The starting design was an 82-residue helical minibinder directed at the copper-sensing transcriptional repressor CsoR from Actinomycetota. All structures and binding effects were computed, and none was measured.

Target sequence: MKSAQQRKALQSLETVGGHLDAVIGMVEDRTSCPDVVKQLTVAQAGIEATGRVVFRNHLETCVATSIRNGRTEEVLDELMETLKYGRRFLRPSPEPSAHRETDHRVRS

Starting binder: PEYDGLIDELKEVADDIRELAAQGRIPEDVAERFRDMVDEIEELLEEAEEDGLDEDEIEEILRDGLRPLFEWFAPYGEALLQ

Computed backbone of the complex, before any changes:
């Protein structure tokens, strides 16, 4: 994983961790369920953003290295196996904002 | 099964490759061909889903599209990893 991608993934995970800590406190304090659900949605978006970063790194590695190793079928097997677990991290989130463009970096 | 998310990520890789081409690090025709190959895979997957092919058949179509994409682009892969 490239250093920039690693830093981004760690930053996203640290943010999710902070959100989860806040949600734990909200549940302990019996904060209203709609407010708790909103915070869980934010944490979920952070997990999904992290998954996209990690998967993008894997995909770029597959593209860059398959023929160098002489193992294209093994790279494809690995990618297809990873997709069985990770496809849900790659689903586009429905956003009711203007559909100006599919920004690759869209949150949630 | 849907592969729309994978196709979206491949299009983002194509955008990164196009940016490298604008910087002179990859030939422009290489960047355009990468994008064209991703679009072809998307079309084949859409047709397979419309035709009601099962998951195994759709996965094979995806694998058969990705194999030439990966093999063809590999000589330029160092630029993408940097």

The binder lay against a helical surface of CsoR, mainly through its first and third helices. Binder Leu6 and Leu10 met target Leu59, while binder Phe70 sat among target Cys62, Val63, Val75, Leu76 and Leu79. Salt bridges to target Arg56, Arg68, Glu73 and Asp77 supplemented this hydrophobic packing. Each mutant was made from and compared with the best design so far, called the parent sequence.

## Mutant 1

Binder Pro1, a loop residue without steady target contact, became His, and Ala74, which rested on target Ile67 from helix 3, became Gly. With these replacements, predicted binding came out about equal to that of the parent sequence, which was kept. His1 remained free and Gly74 only grazed Ile67, suggesting that the alanine methyl contributed little.

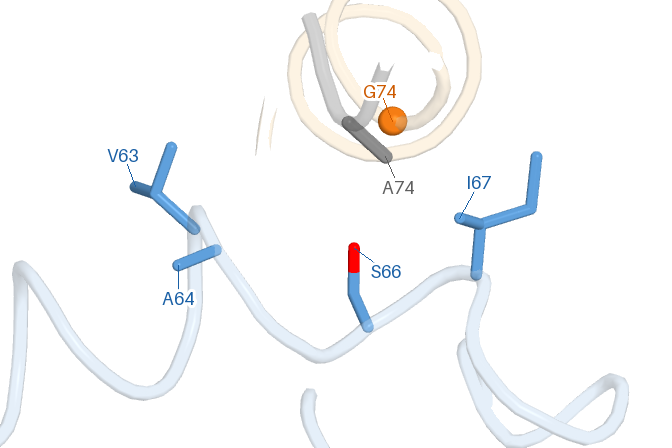
Binder Ala74 to Gly near target Val63 and Ile67, with the old side chain gray, the new one orange and target residues blue. Only one of the repeated predictions is pictured each time, with dashes for its possible hydrogen bonds; some don't hold up in repeat predictions, and the text doesn't count them.

## Mutant 2

Asp16 to Met removed a helix 1 charge that paired with target Arg56 but lay near target Glu60; Glu59 to Gln altered a helix 3 contact with target Met80. After both replacements, the binder was expected to bind as before, and neither was retained. Met16 packed against Glu60 and Gln59 still met Met80. Relief of charge repulsion may have offset the lost salt bridge.

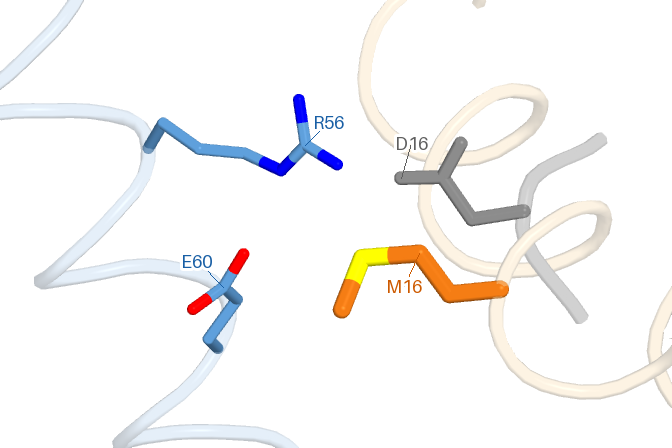
Binder Asp16 to Met, beside target Arg56 and Glu60.

## Mutant 3

Tyr3 to Phe was combined with Ala74 to Val, beside target Ile67. In helix 1, Tyr3 had touched target Leu83 and hydrogen-bonded to target Arg87. Introducing the pair left modelled binding intact, and the parent sequence stood. Phe3 kept only Leu83 and Val74 still met Ile67, so the hydrogen bond appeared dispensable.

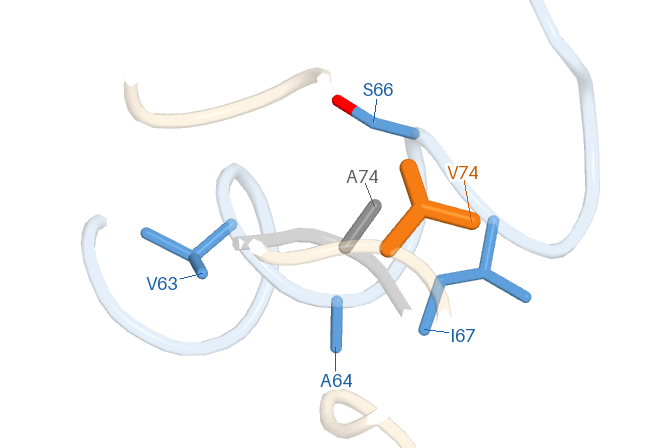
Binder Ala74 to Val, near target Val63, Ala64 and Ile67.

## Mutant 4

In helix 1, Gly5, which skimmed target Leu90, became Tyr, and Lys11, which had no lasting target partner, became Asn. This binder was a comparable predicted hit to the parent sequence and was not adopted. Tyr5 reached target Phe55, Gly86 and Leu90 and hydrogen-bonded to the backbone of target Leu83 and Arg87, while binder Tyr3 lost its hydrogen bond. The added contacts brought no evident benefit.

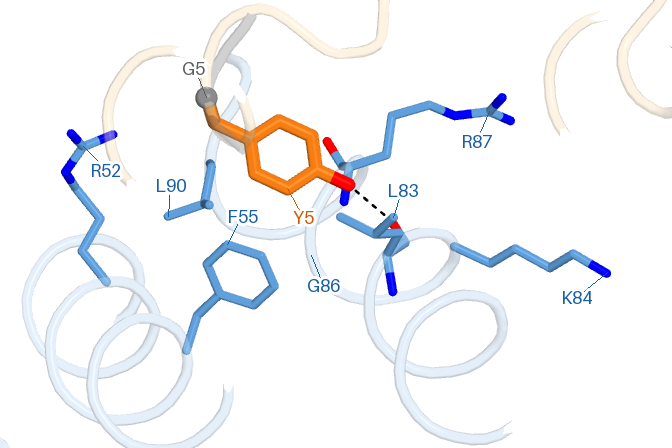
Binder Gly5 to Tyr near target Phe55, Leu83, Arg87 and Leu90, with the old binder laid onto the new pose.

## Mutant 5

The replacements were Glu9 to His, Glu55 to Asp, Arg63 to Pro and Phe73 to Tyr. Glu9 had paired with target Arg56, and Arg63 with target Glu73 and Asp77; Glu55 had grazed target Arg87, and Phe73 had touched target Val63. The predicted effect on binding was a reduction, and the mutant was dropped. It could not be placed reliably. Lost salt bridges and a proline within helix 3 were plausible causes, though neither was isolated.

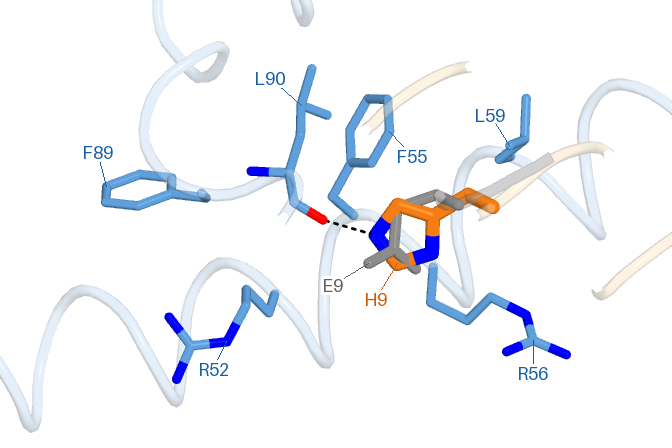
Binder Glu9 to His, near target Arg52, Phe55 and Arg56.

## Mutant 6

Tyr3 to Lys and Leu66 to Phe changed residues lying against target Leu83 and Leu76, respectively. Computed affinity fell, so the parent sequence remained. No dependable binding arrangement emerged. Lysine may have been repelled by target Arg87, or the larger ring may have crowded the helix 3 interface.

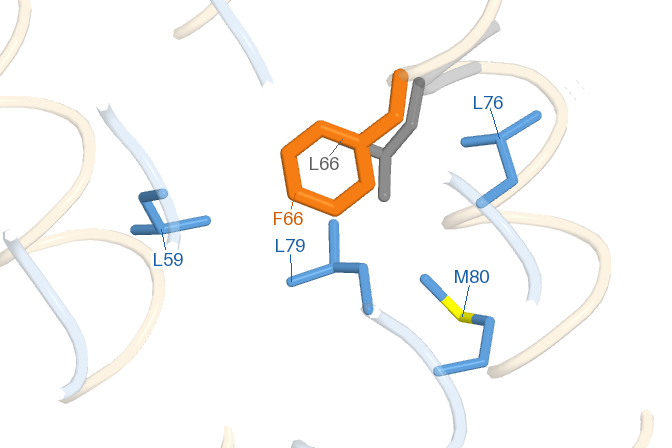
Binder Leu66 to Phe, among target Leu59, Leu76, Leu79 and Met80.

## Mutant 7

Binder Glu59, beside target Met80, became Lys, and Leu80, against target Glu60 and Val63, became Val. With these replacements, predicted binding came out level with the parent sequence, which was retained. Lys59 still touched Met80; Val80 exchanged Val63 for target Ala64 and preserved a backbone hydrogen bond to target Lys2. Largely conserved packing probably explained the tolerance.

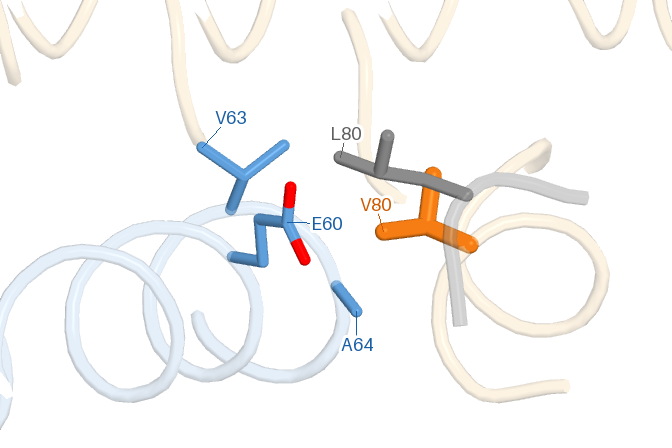
Binder Leu80 to Val, beside target Glu60, Val63 and Ala64.

## Mutant 8

Asp8 to Lys altered a marginal contact with target Pro92, and Glu78 to Ile removed the salt-bridge partner of target Arg68. Afterwards the binder was predicted to bind much as before, and the parent sequence stayed. Neither new side chain engaged the target steadily, suggesting that both positions were peripheral.

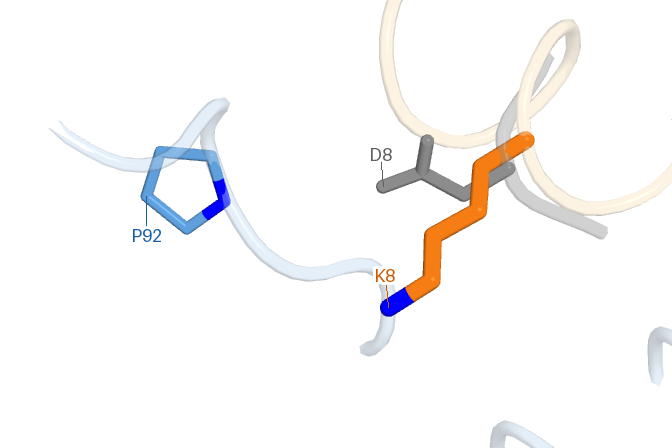
Binder Asp8 to Lys, near target Pro92.

## Mutant 9

Binder Gly5, close to target Leu90, became Val, and Leu81, on target Ala64, became Asp. Introducing both left computed binding essentially unchanged, and neither was carried forward. Val5 packed against target Leu90 and Arg91, and Asp81 stayed on Ala64. Gains may have been balanced by losses elsewhere, including the salt bridge to target Arg68.

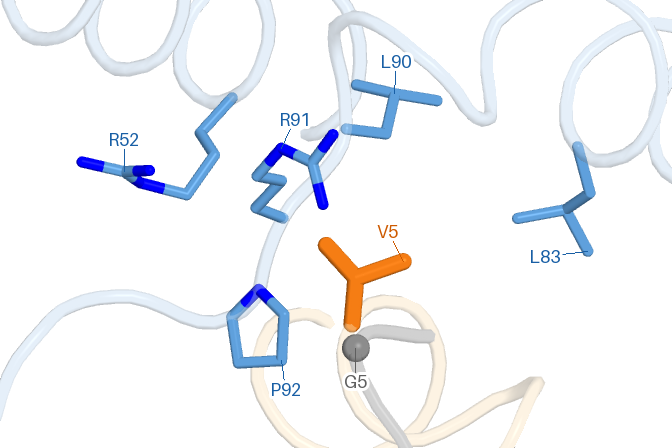
Binder Gly5 to Val, near target Leu90, Arg91 and Pro92.

## Mutant 10

This mutant combined Tyr3 to Glu, Leu10 to Ile, Glu78 to Gly and Leu80 to Lys, at positions contacting target Leu83, Leu59, Arg68 and Val63, respectively. It was a far weaker predicted hit than the parent sequence and was discarded. Its placement was uncertain. Charges at two packing positions, together with a helix-loosening glycine, may have been responsible.

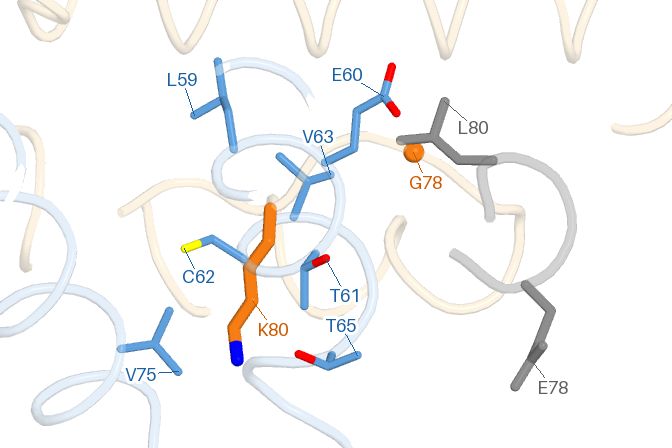
Binder Leu80 to Lys and Glu78 to Gly near target Glu60 and Val63, with the mutant laid onto the earlier design's pose.

## Mutant 11

In helix 3, Arg67 became Phe and Gly77 became Trp. Arg67 had paired with target Glu73 and lain along target Leu76, whereas Gly77 had just reached target Ala64. The computed effect on binding was a large reduction, and the parent sequence was kept. No trustworthy complex was obtained. Tryptophan may have lacked room, and phenylalanine could not replace the salt bridge.

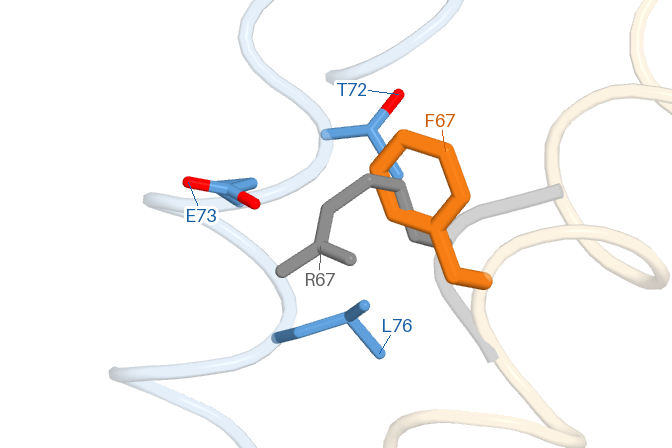
Binder Arg67 to Phe, beside target Thr72, Glu73 and Leu76.

## Mutant 12

Glu2 to Phe and Tyr3 to Glu changed residues near target Arg87, while Phe34 to Arg, in helix 2, and Phe73 to Met removed rings from target Val63. Predicted affinity fell, and the replacements were set aside. The binding geometry was unresolved, but placing a charge in the hydrophobic cluster around Val63 was one possible cause.

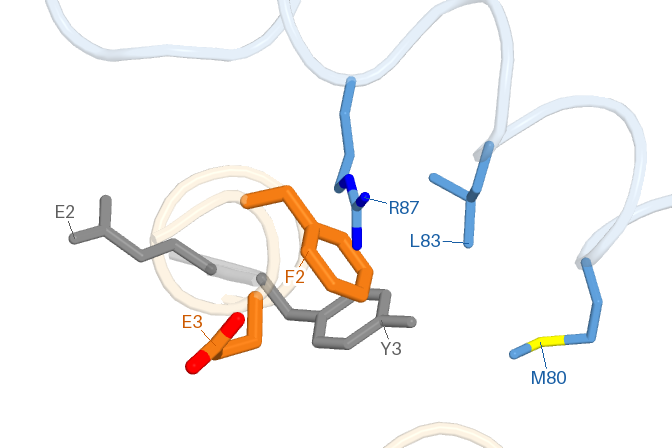
Binder Glu2 to Phe and Tyr3 to Glu near target Met80, Leu83 and Arg87, with the mutant laid onto the earlier design's pose.

## Mutant 13

Glu9 to Gln and Val13 to Ile lay one turn apart in helix 1, where Glu9 had paired with target Arg56 and Val13 had touched target Glu60. With both replacements, predicted binding came out stronger, and this mutant became the parent sequence. Gln9 lay against Arg56 and hydrogen-bonded to the backbone of target Arg52, while Ile13 spanned target Arg56, Leu59 and Glu60. An amide can donate a hydrogen bond that a carboxylate cannot, and isoleucine offers more nonpolar surface than valine; either could have helped.

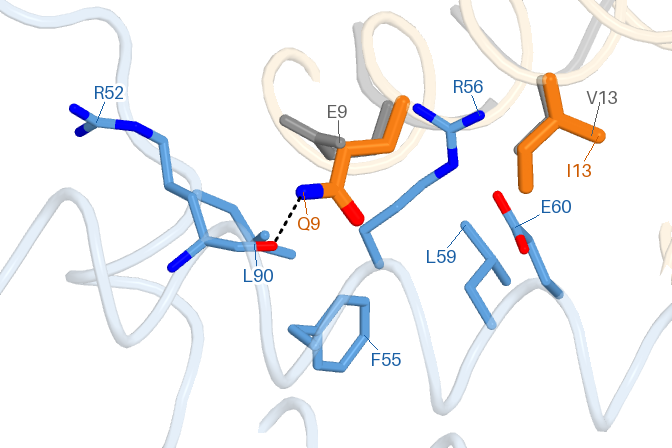
Binder Glu9 to Gln and Val13 to Ile, near target Arg52, Arg56, Leu59 and Glu60.

## Mutant 14

Binder Leu6, nestled against target Phe55 and Leu59, became Arg, and Leu81, on target Ala64, became Lys. After these replacements, the binder was expected to bind far more loosely and was not kept. Its contacts could not be assigned reliably. Because position 81 had tolerated a charge in mutant 9, arginine in the hydrophobic patch was the likelier cause.

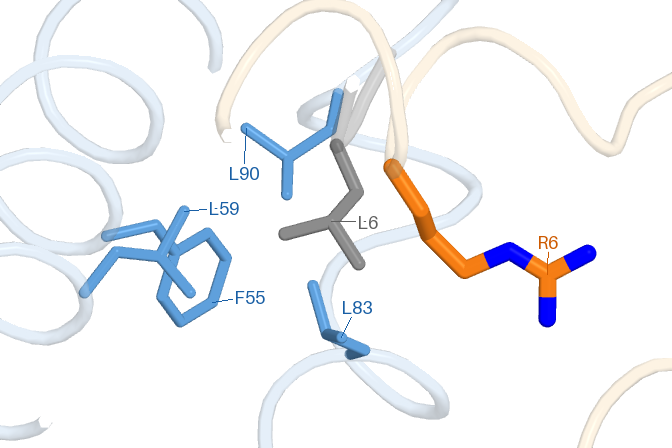
Binder Leu6 to Arg, among target Phe55, Leu59, Leu83 and Leu90.

## Mutant 15

Gly5 to Ala and Leu81 to Phe enlarged the residues beside target Leu90 and Ala64, respectively. Introducing them lowered modelled binding, and the parent sequence stood. Both packed against those neighbours, but binder Gln9 lost its bond to target Arg52, and binder Arg63 its salt bridge to target Glu73. The added bulk may have shifted the binder.

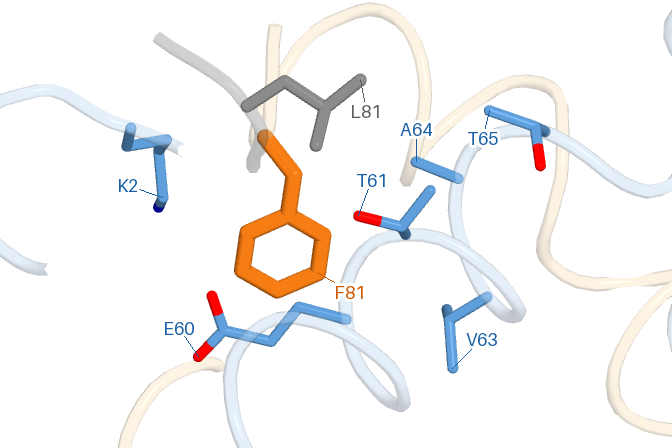
Binder Leu81 to Phe, near target Lys2, Glu60 and Ala64.

## Mutant 16

Binder Glu2, a loop residue by now salt-bridged to target Arg87, became Leu. Ala74, only lightly touching target Val63, Ala64 and Ile67, became Gly. This binder was a stronger predicted hit and became the parent sequence. Leu2 lay against Arg87, Gly74 stayed marginal, and binder Phe70 gained target Ser66. Gly74 had brought no gain in mutant 1, which pointed toward nonpolar packing by Leu2, although the backgrounds differed.

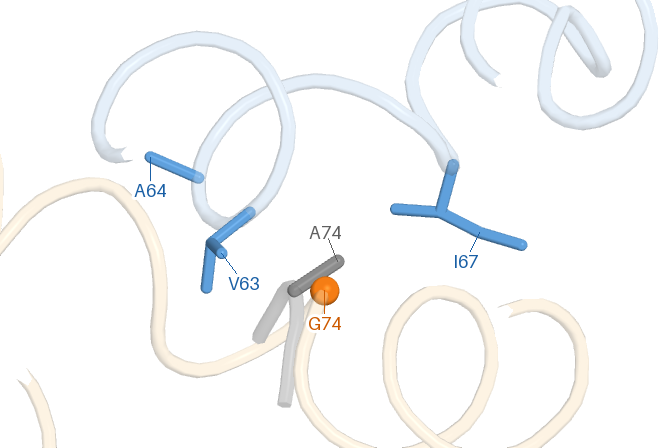
Binder Ala74 to Gly, near target Val63, Ala64 and Ile67.

## Mutant 17

The replacements were Leu2 to Trp, Gly5 to Val, Gly74 to Ala and Ala79 to Pro. Leu2 had rested on target Arg87, Gly5 and Gly74 had grazed target Leu90 and Ala64, respectively, and Ala79 had lacked a steady partner. Predicted affinity rose, and all four were kept. Trp2 covered target Met80, Leu83, Lys84 and Arg87, and Val5 met target Phe55, Leu90 and Arg91. Ala74 made little contact, Pro79 none that lasted, and binder Tyr3 lost its packing. Broader hydrophobic contact at the binder's N terminus probably helped, but no replacement was isolated, and Val5 had brought no net gain in mutant 9.

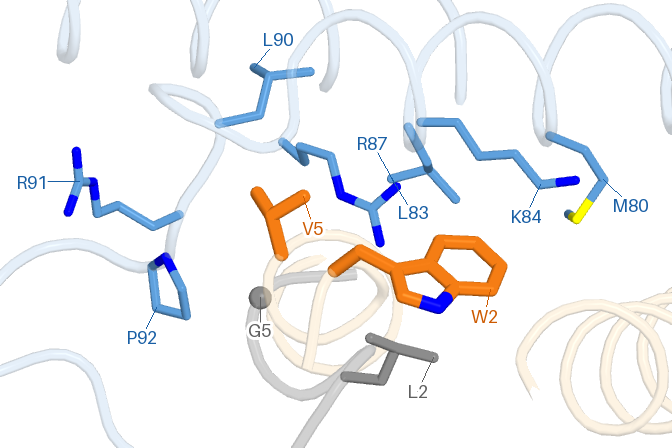
Binder Leu2 to Trp and Gly5 to Val, near target Met80, Leu83, Arg87 and Leu90.

## The resulting design

Mutant 17 was the best design overall, with far better predicted binding than the start. Its net replacements were Glu2 to Trp, Gly5 to Val, Glu9 to Gln, Val13 to Ile and Ala79 to Pro.

Final binder: PWYDVLIDQLKEIADDIRELAAQGRIPEDVAERFRDMVDEIEELLEEAEEDGLDEDEIEEILRDGLRPLFEWFAPYGEPLLQ

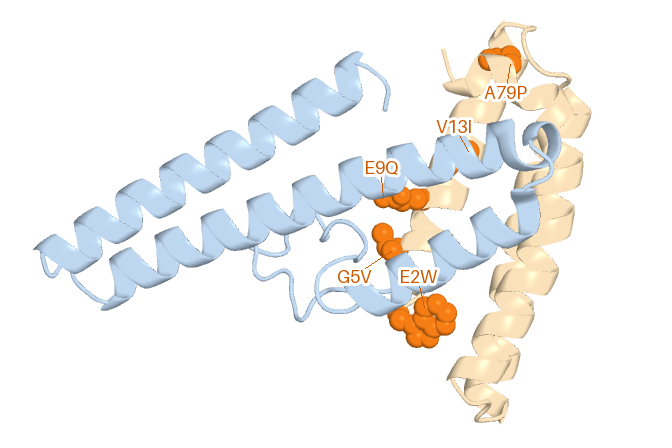
The final complex, with the target pale blue, the binder pale orange and side chains that differ from the start shown as orange spheres.

The predictions favored broad hydrophobic coverage of CsoR. This meant a large aromatic at binder position 2, against target Met80 and Leu83, and aliphatic residues at binder positions 5, 6, 10 and 13, around target Phe55, Leu59 and Leu90. Binder Phe34, Phe70 and Phe73 surrounded target Val63, and binder Leu62 and Leu66 covered target Met80 and Leu76. The favored polar contacts were an amide at binder position 9 for the target backbone, acids at 12 and 16 for target Arg56, and arginines at 63 and 67 for target Asp77 and Glu73.

Binder positions 8, 59, 74 and 78 appeared tolerant. The predictions disfavored mutants carrying charges at binder positions 3, 6, 34 or 80, proline at 63, or aromatic bulk at 66, 67, 77 or 81, although each of these was tested only alongside other replacements.